# Mutating a minibinder against an iron-sulfur cluster assembly protein

The target is an iron-sulfur cluster assembly protein from unclassified Candidatus Peregrinibacteria, possibly a single domain of it: MSVYREDIIDLYKNPLNQREIQTPDIAHSGANVLCGDRVRIYLKLADNDDGKIVADASFNGEGCAISIAAASLLTEEIKGMKLEDVLGMNTESMLGILGLTLGPARIKCGVLCLETVQEGIRKVK

The starting design is an 85-residue helical minibinder: SREALSKAIFYAGLNILIRLFLAVRRAAREKAEAGGKSEALDRRIRELKRMAREEKARLFEEYGDLFNSMMKGRLRRRAARVDAA

Modelled complex:
């Protein structure tokens, strides 16, 4: 039996950044067909001296508590990050953001949002 | 390796700070549900926010040489979110 932490359940019930950005620079969807998780990521970008940064980030989605909590935290964490740094994130980054140890089956739930963000970024570059 | 140690400490720090962030958010929600006035919840929220600032300071004092500037920035941003929650 998987043990959900109180924090993940809280984020599942009260997500961060679950909203649509009206005129996004990136809007991209991803899905985990094996478990039915779905996410749509919205990014607004800005330019600064060192390149493009994430000015705003949001998502809509359906899925398990881990996928919703991960999308909530990721969209909050990447605000202000350079796109190249977002592209450099990996599974270890997401597990650190979540604060959980996940078994192999649950890792896909935790990283769907990151993969979706990175795919969205790669398509517009 | 030094890189593996750095990542382990860094992600442990983010985990502590996320727990504090969520605890503040829960306490703030509880305060709102109680009508928006509670000296006990105000004190609890201030304590949780102080703990986040102290944890960030401890990480930098004890392990700052292991963190690159991006890691430091992420720790600072996470601690600042606790303070703003």

The site pairs acidic target residues, including D7, D10, E76 and E77, with hydrophobic L11, L16 and L73. The binder meets it with helices 1 and 3. All structures and outcomes here are computed, not measured in a lab.

Each design mutates the baseline, the best binder so far. Mutated positions belong to the binder, and the residues they contact belong to the target.

## R to L at position 29, R to E at position 78

R29 forms a salt bridge with target D10, and R78 with E77. Does binding survive both mutations intact?

No, it is predicted to weaken sharply, with no reliable pose. Leucine cannot pair with D10, and glutamate may repel E77, but either mutation could be responsible.

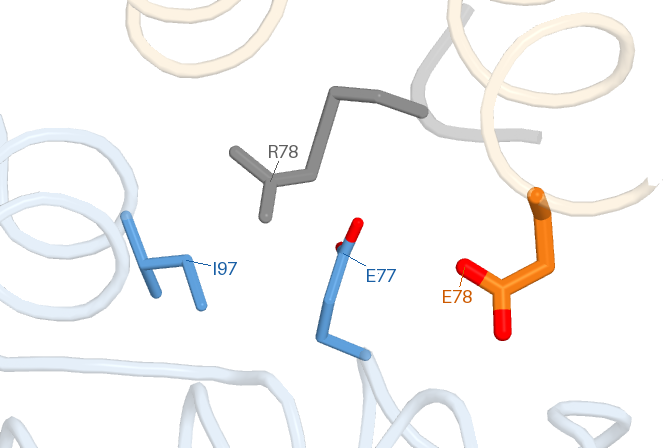
R to E at position 78, overlaid on the baseline pose near target E77 and I97, with the old side chain gray, the new orange and target residues blue. Each close-up shows one of several predicted models, with close polar atoms joined by dashes; the description keeps to bonds found in a majority of the models.

## R to A at position 19, M to I at position 70

R19 grazes target D7, while M70 has no lasting contact. Does this pair give the target a stronger partner?

No, a far weaker one is predicted, without a dependable pose. Such sparse contacts do not explain the loss.

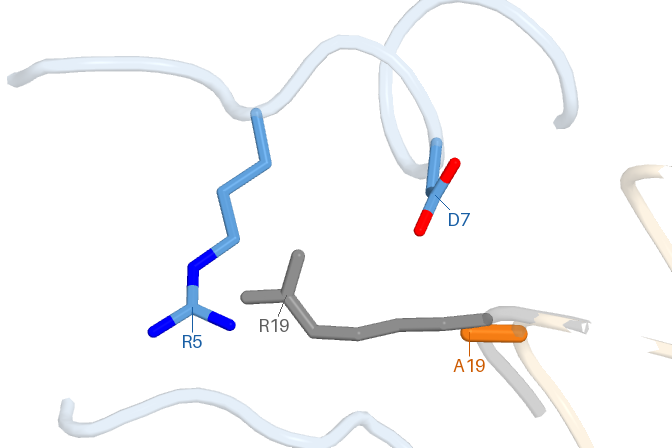
R to A at position 19, overlaid on the baseline pose near target R5 and D7.

## Y to F at position 11, R to Y at position 29

Y11 makes no consistent contact, and R29 pairs with target D10. Suppose both are mutated: what happens to binding?

It likely weakens greatly, and no convincing pose emerges. Losing the charge beside D10 is a plausible cause, though untested alone.

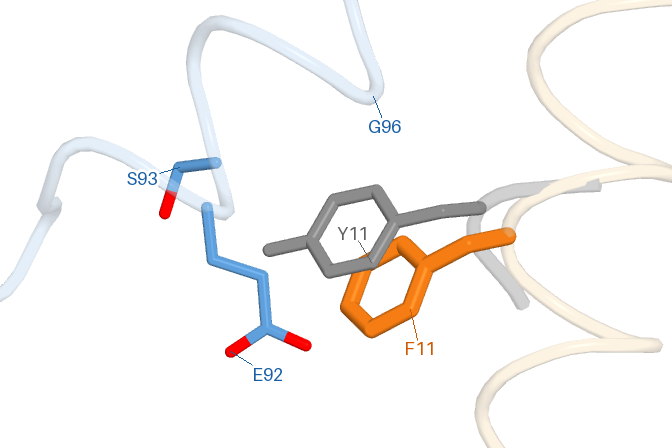
Y to F at position 11, overlaid on the baseline pose near target E92, S93 and G96.

## Y to L at position 11, R to E at position 26

Y11 has no regular partner, whereas R26 bridges target E6, D7 and D10. Does binding withstand these mutations?

No, predicted binding falls steeply and the pose becomes uncertain. Glutamate would probably be repelled by this acidic cluster, although the leucine may contribute.

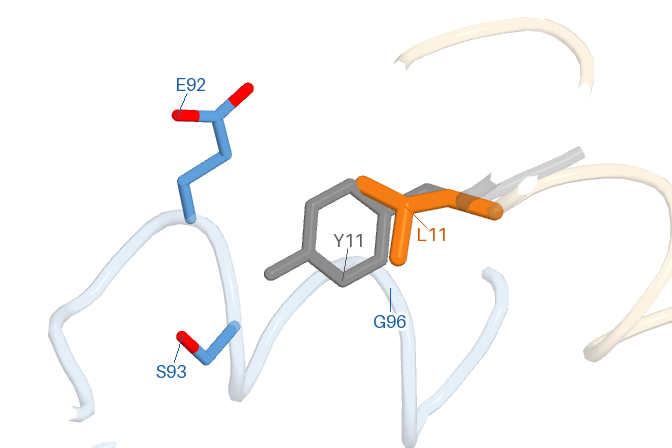
Y to L at position 11, overlaid on the baseline pose near target E92, S93 and G96.

## A to E at position 40

A40, on helix 2, makes no sustained contact. Does glutamate make a stronger partner?

No, a roughly equivalent one is predicted. E40 also stays off the target, which probably explains its indifference, while binder I18 picks up target L16. The starting design remains the baseline.

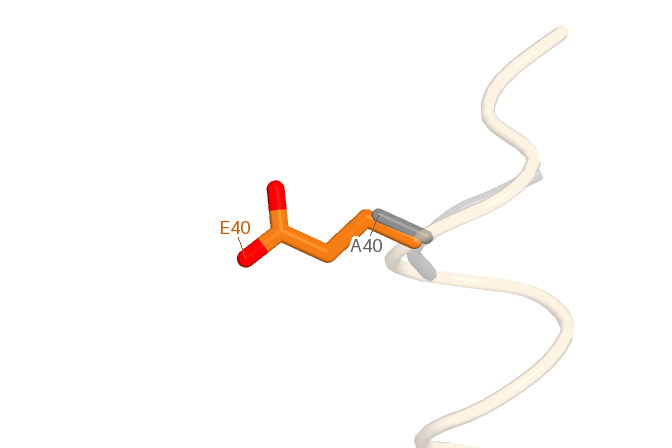
A to E at position 40, with the old binder overlaid on the new pose and no target residue nearby.

## I to E at position 18, L to M at position 22

I18 rests against target L73, and L22 against D7 and L11. What happens if both change?

Binding probably becomes much weaker, with no trustworthy pose. A charge against L73 looks costly, but the methionine cannot be cleared.

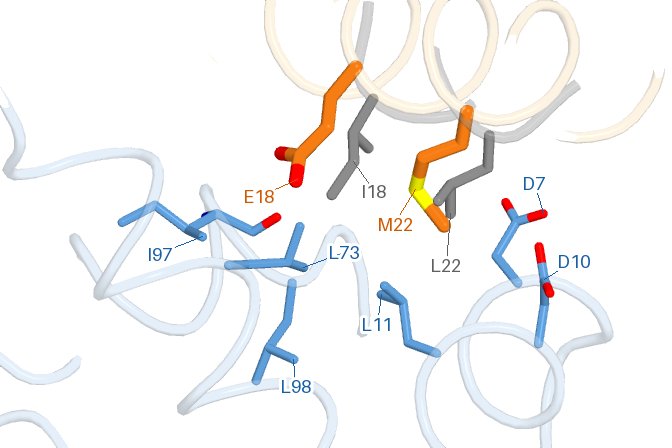
I to E at position 18 and L to M at position 22, overlaid on the baseline pose near target D7, L11 and L73.

## L to D at position 22

L22 lies against target D7 and L11. Does binding survive aspartate here?

No, it is predicted to drop heavily, leaving no clear pose. Aspartate likely sacrifices hydrophobic contact with L11 while bringing negative charge beside D7.

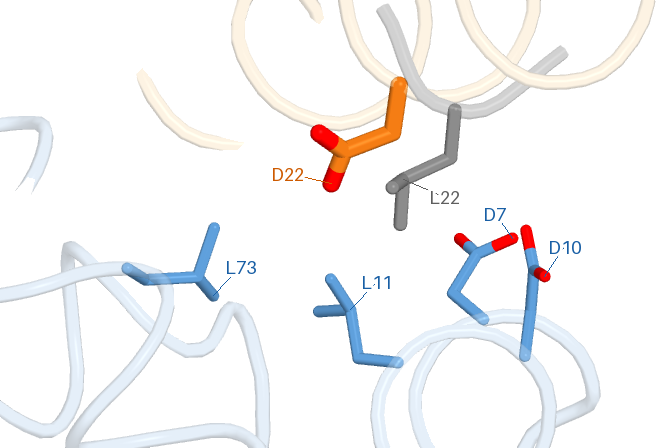
L to D at position 22, overlaid on the baseline pose near target D7, D10, L11 and L73.

## Y to H at position 11, I to V at position 18

Y11 lacks a stable contact, and I18 touches target L73. Is this design a stronger partner?

No, it is computed to be far weaker. It binds in a different pose, with H11 brushing L16 and V18 against L16 and E76. The smaller side chains may support the original arrangement poorly.

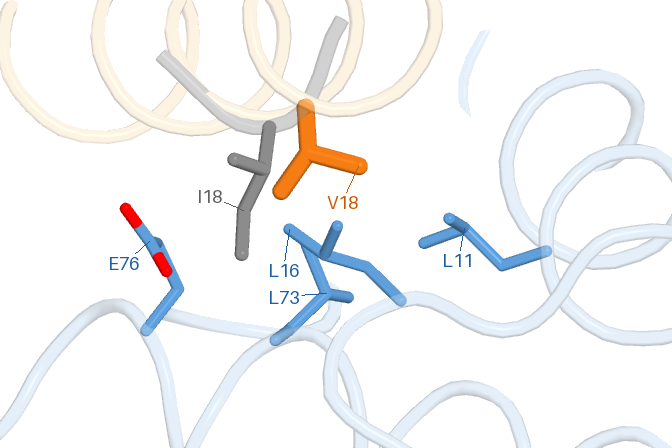
I to V at position 18 near target L11, L16, L73 and E76, with the old binder overlaid on the new pose.

## R to T at position 78

R78 pairs with target E77. Suppose threonine replaces it: how does binding respond?

It likely improves, and this design becomes the baseline. T78 has no persistent contact, but binder L14 now meets E77, I18 meets E76 and L22 meets L16. Removing the long arginine may let helix 1 settle better. This salt bridge appears dispensable, so its loss alone is unlikely to explain the earlier glutamate design.

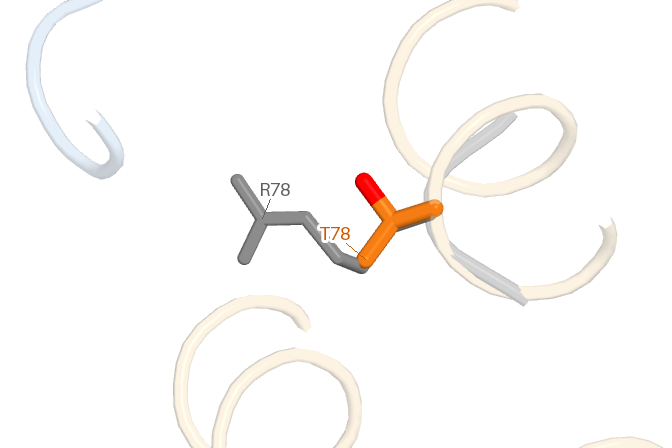
R to T at position 78, with the old binder overlaid on the new pose and no target residue nearby.

## I to F at position 18, R to P at position 19

I18 touches target E76. R19 now lies against Y4, pairs with D7 and hydrogen-bonds to the backbone of I97 and L98. Does binding stay intact?

No, a large loss is predicted, with no credible pose. Proline removes arginine's bonding groups and may kink helix 1, while phenylalanine may crowd the interface.

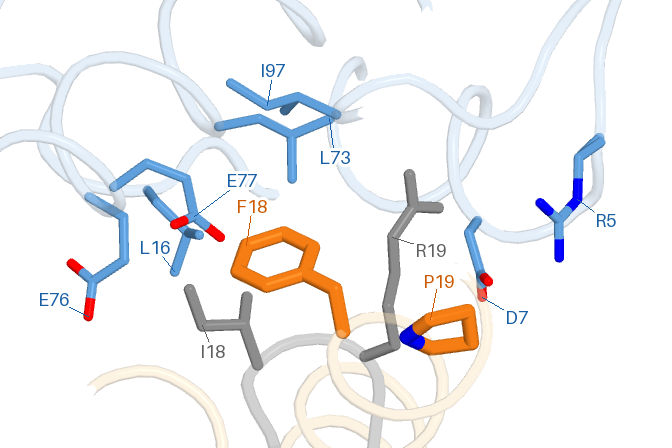
I to F at position 18 and R to P at position 19, near target D7, L73, E76 and I97.

## N to R at position 15, A to E at position 40

N15 hydrogen-bonds to the backbone of target I97, and A40 is away from the interface. Does the target gain a stronger partner?

Yes, a stronger one is predicted, and both mutations join the baseline. R15 forms a salt bridge with E77 and lies against G96 and I97. Binder R19 and R29 add packing with D7 and N14 respectively, while L14 leaves E77. Since E40 still makes no contact and changed little alone, arginine's reach and charge probably account for the gain.

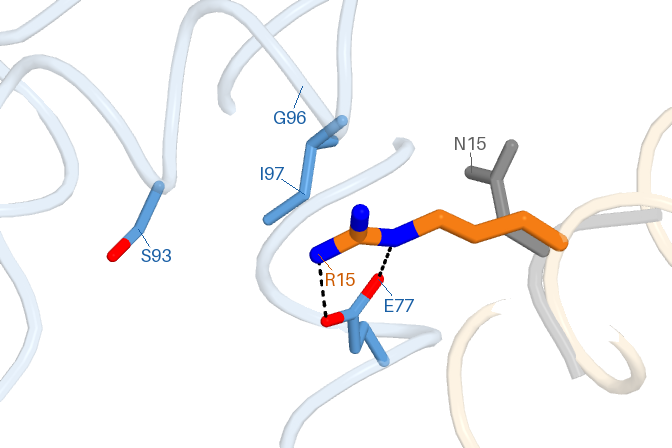
N to R at position 15, near target E77, S93, G96 and I97.

## R to N at position 15, R to S at position 19

R15 contacts target E77, G96 and I97, while R19 engages Y4, D7, I97 and L98. What happens with shorter, neutral side chains?

Binding likely weakens severely, and no pose is well supported. Earlier baselines tolerate N15, which casts suspicion on losing R19, though the mutations are not separated here.

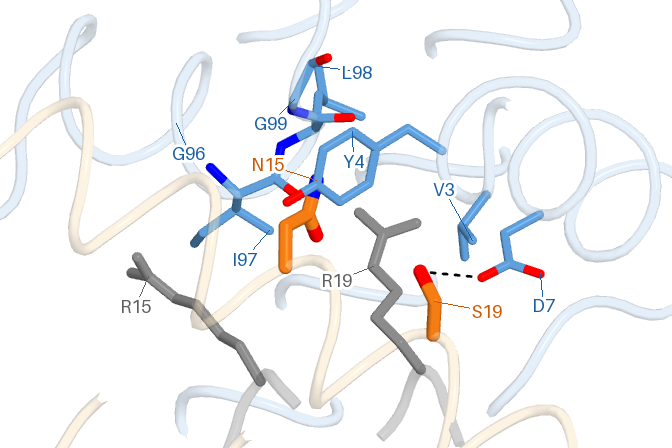
R to N at position 15 and R to S at position 19, near target Y4, D7, G96 and I97.

## S to P at position 69, R to M at position 74

S69 has no regular contact. R74 pairs with target E76 and hydrogen-bonds to the backbone of E76 and K79. Does binding survive these mutations?

Yes, and it is predicted to improve, so both enter the baseline. P69 stays off the target, while M74 settles against M81. The pose shifts: binder K7 trades D85 for E92, and Y11 leaves E77 and M81 to hydrogen-bond with S93. Methionine plausibly suits hydrophobic M81, but proline may also help by reshaping helix 3.

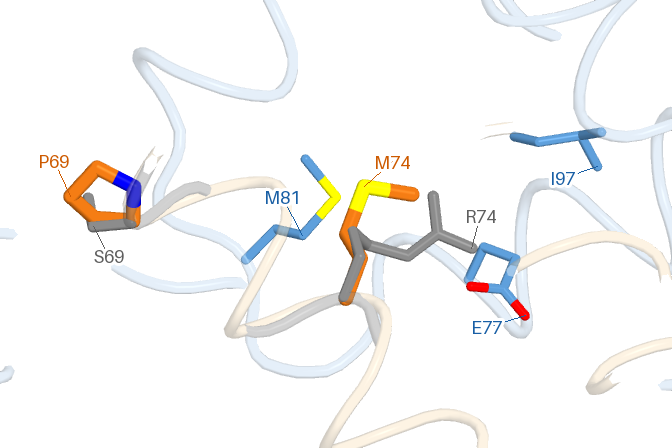
S to P at position 69 and R to M at position 74 near target E77, M81 and I97, with the old binder overlaid on the new pose.

## F to P at position 21, R to Y at position 26

F21 rests on target L16, and R26 bridges D7 and D10. Do these mutations yield a stronger partner?

No, a much weaker one is expected. P21 loses L16, and Y26 touches D10 without any salt bridge. Binder R15 and R25 also lose packing with G96 and N14 respectively. Helix distortion, lost charge or both could be responsible.

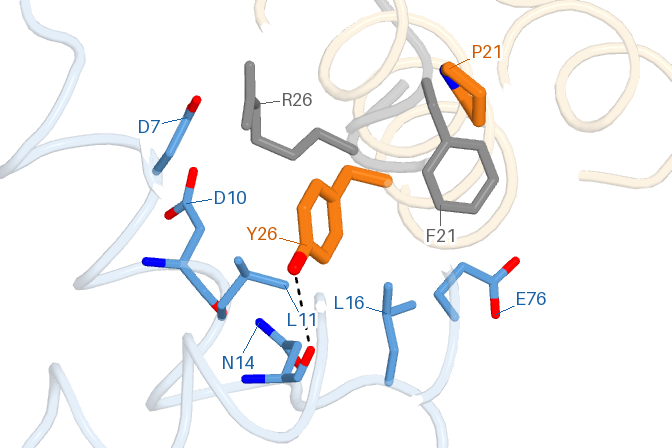
F to P at position 21 and R to Y at position 26, near target D7, D10 and L16.

## Y to M at position 11, R to K at position 29

Y11 hydrogen-bonds to target S93 and lies against G96. R29 pairs with D10 and touches N14. Suppose both are replaced: what follows?

Binding probably weakens greatly. The pose shifts, M11 moves to E77 and M81, and binder K7 returns from E92 to D85. K29 only skims N14, losing D10 despite its charge. Tyrosine's hydroxyl and arginine's broad tip may both help hold the pose.

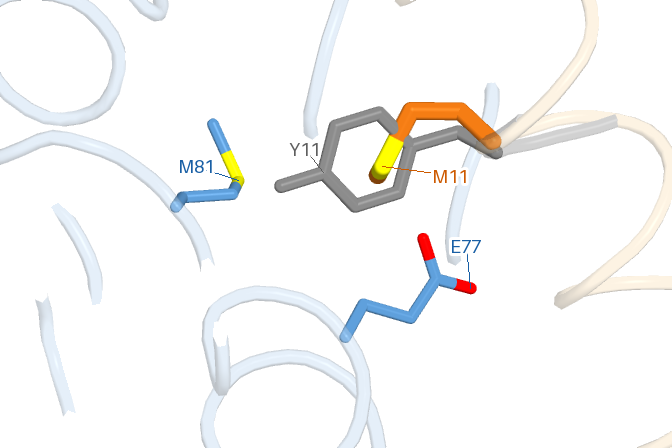
Y to M at position 11 near target E77 and M81, with the old binder overlaid on the new pose.

## F to L at position 21

F21 sits against target L16. Does binding survive leucine intact?

Yes, it is predicted to stay about the same, and the baseline is kept. L21 merely grazes E76, and binder R15, R19 and R25 lose packing with G96, V3 and N14 respectively. The ring's contact with L16 therefore seems inessential.

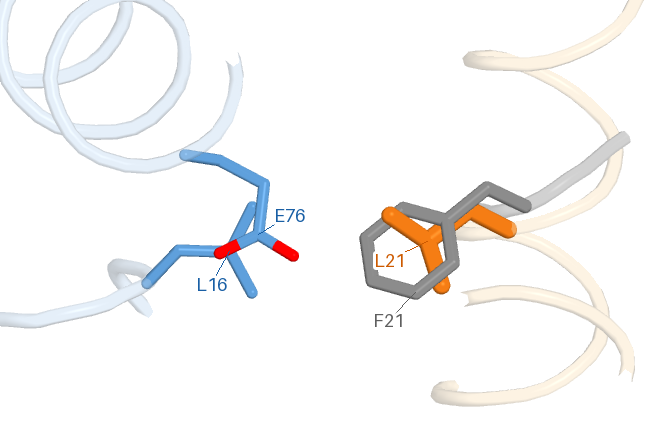
F to L at position 21, near target L16 and E76.

## What this target wants

The best design carries N to R at position 15, A to E at 40, S to P at 69, R to M at 74 and R to T at 78. It is predicted to bind far better than the start, with a confidently modelled interface: SREALSKAIFYAGLRILIRLFLAVRRAAREKAEAGGKSEELDRRIRELKRMAREEKARLFEEYGDLFNPMMKGMLRRTAARVDAA

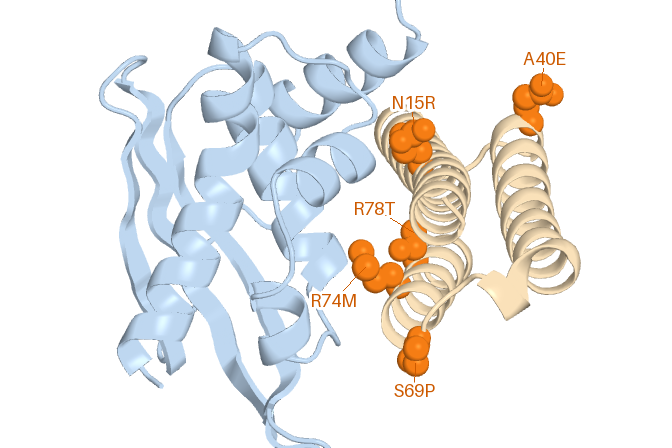
The final complex, with the target pale blue, the binder pale orange and side chains that differ from the start as orange spheres.

The predictions favor an arginine-rich helix 1. Binder R19, R26 and R29 pair with target D7 and D10, R25 bonds to the backbone of N14 and P15, and R15 ends up bonding to the backbone of G96. Hydrophobic I18 and L22 meet target I97 and L11, while Y11 offers a hydroxyl to S93 and K7 a charge to E92.

On helix 3, the predictions favor methionines at 70 and 74 against target M81, R81 facing E76 and E77, and threonine at 78, which finally hydrogen-bonds to E77. Position 21 tolerates leucine, and position 40 either alanine or glutamate.

They disfavor aspartate at 22 most directly. Evidence from paired mutations also argues against acids at 18, 26 or 78, prolines within helix 1, and replacing Y11, R19, R26 or R29.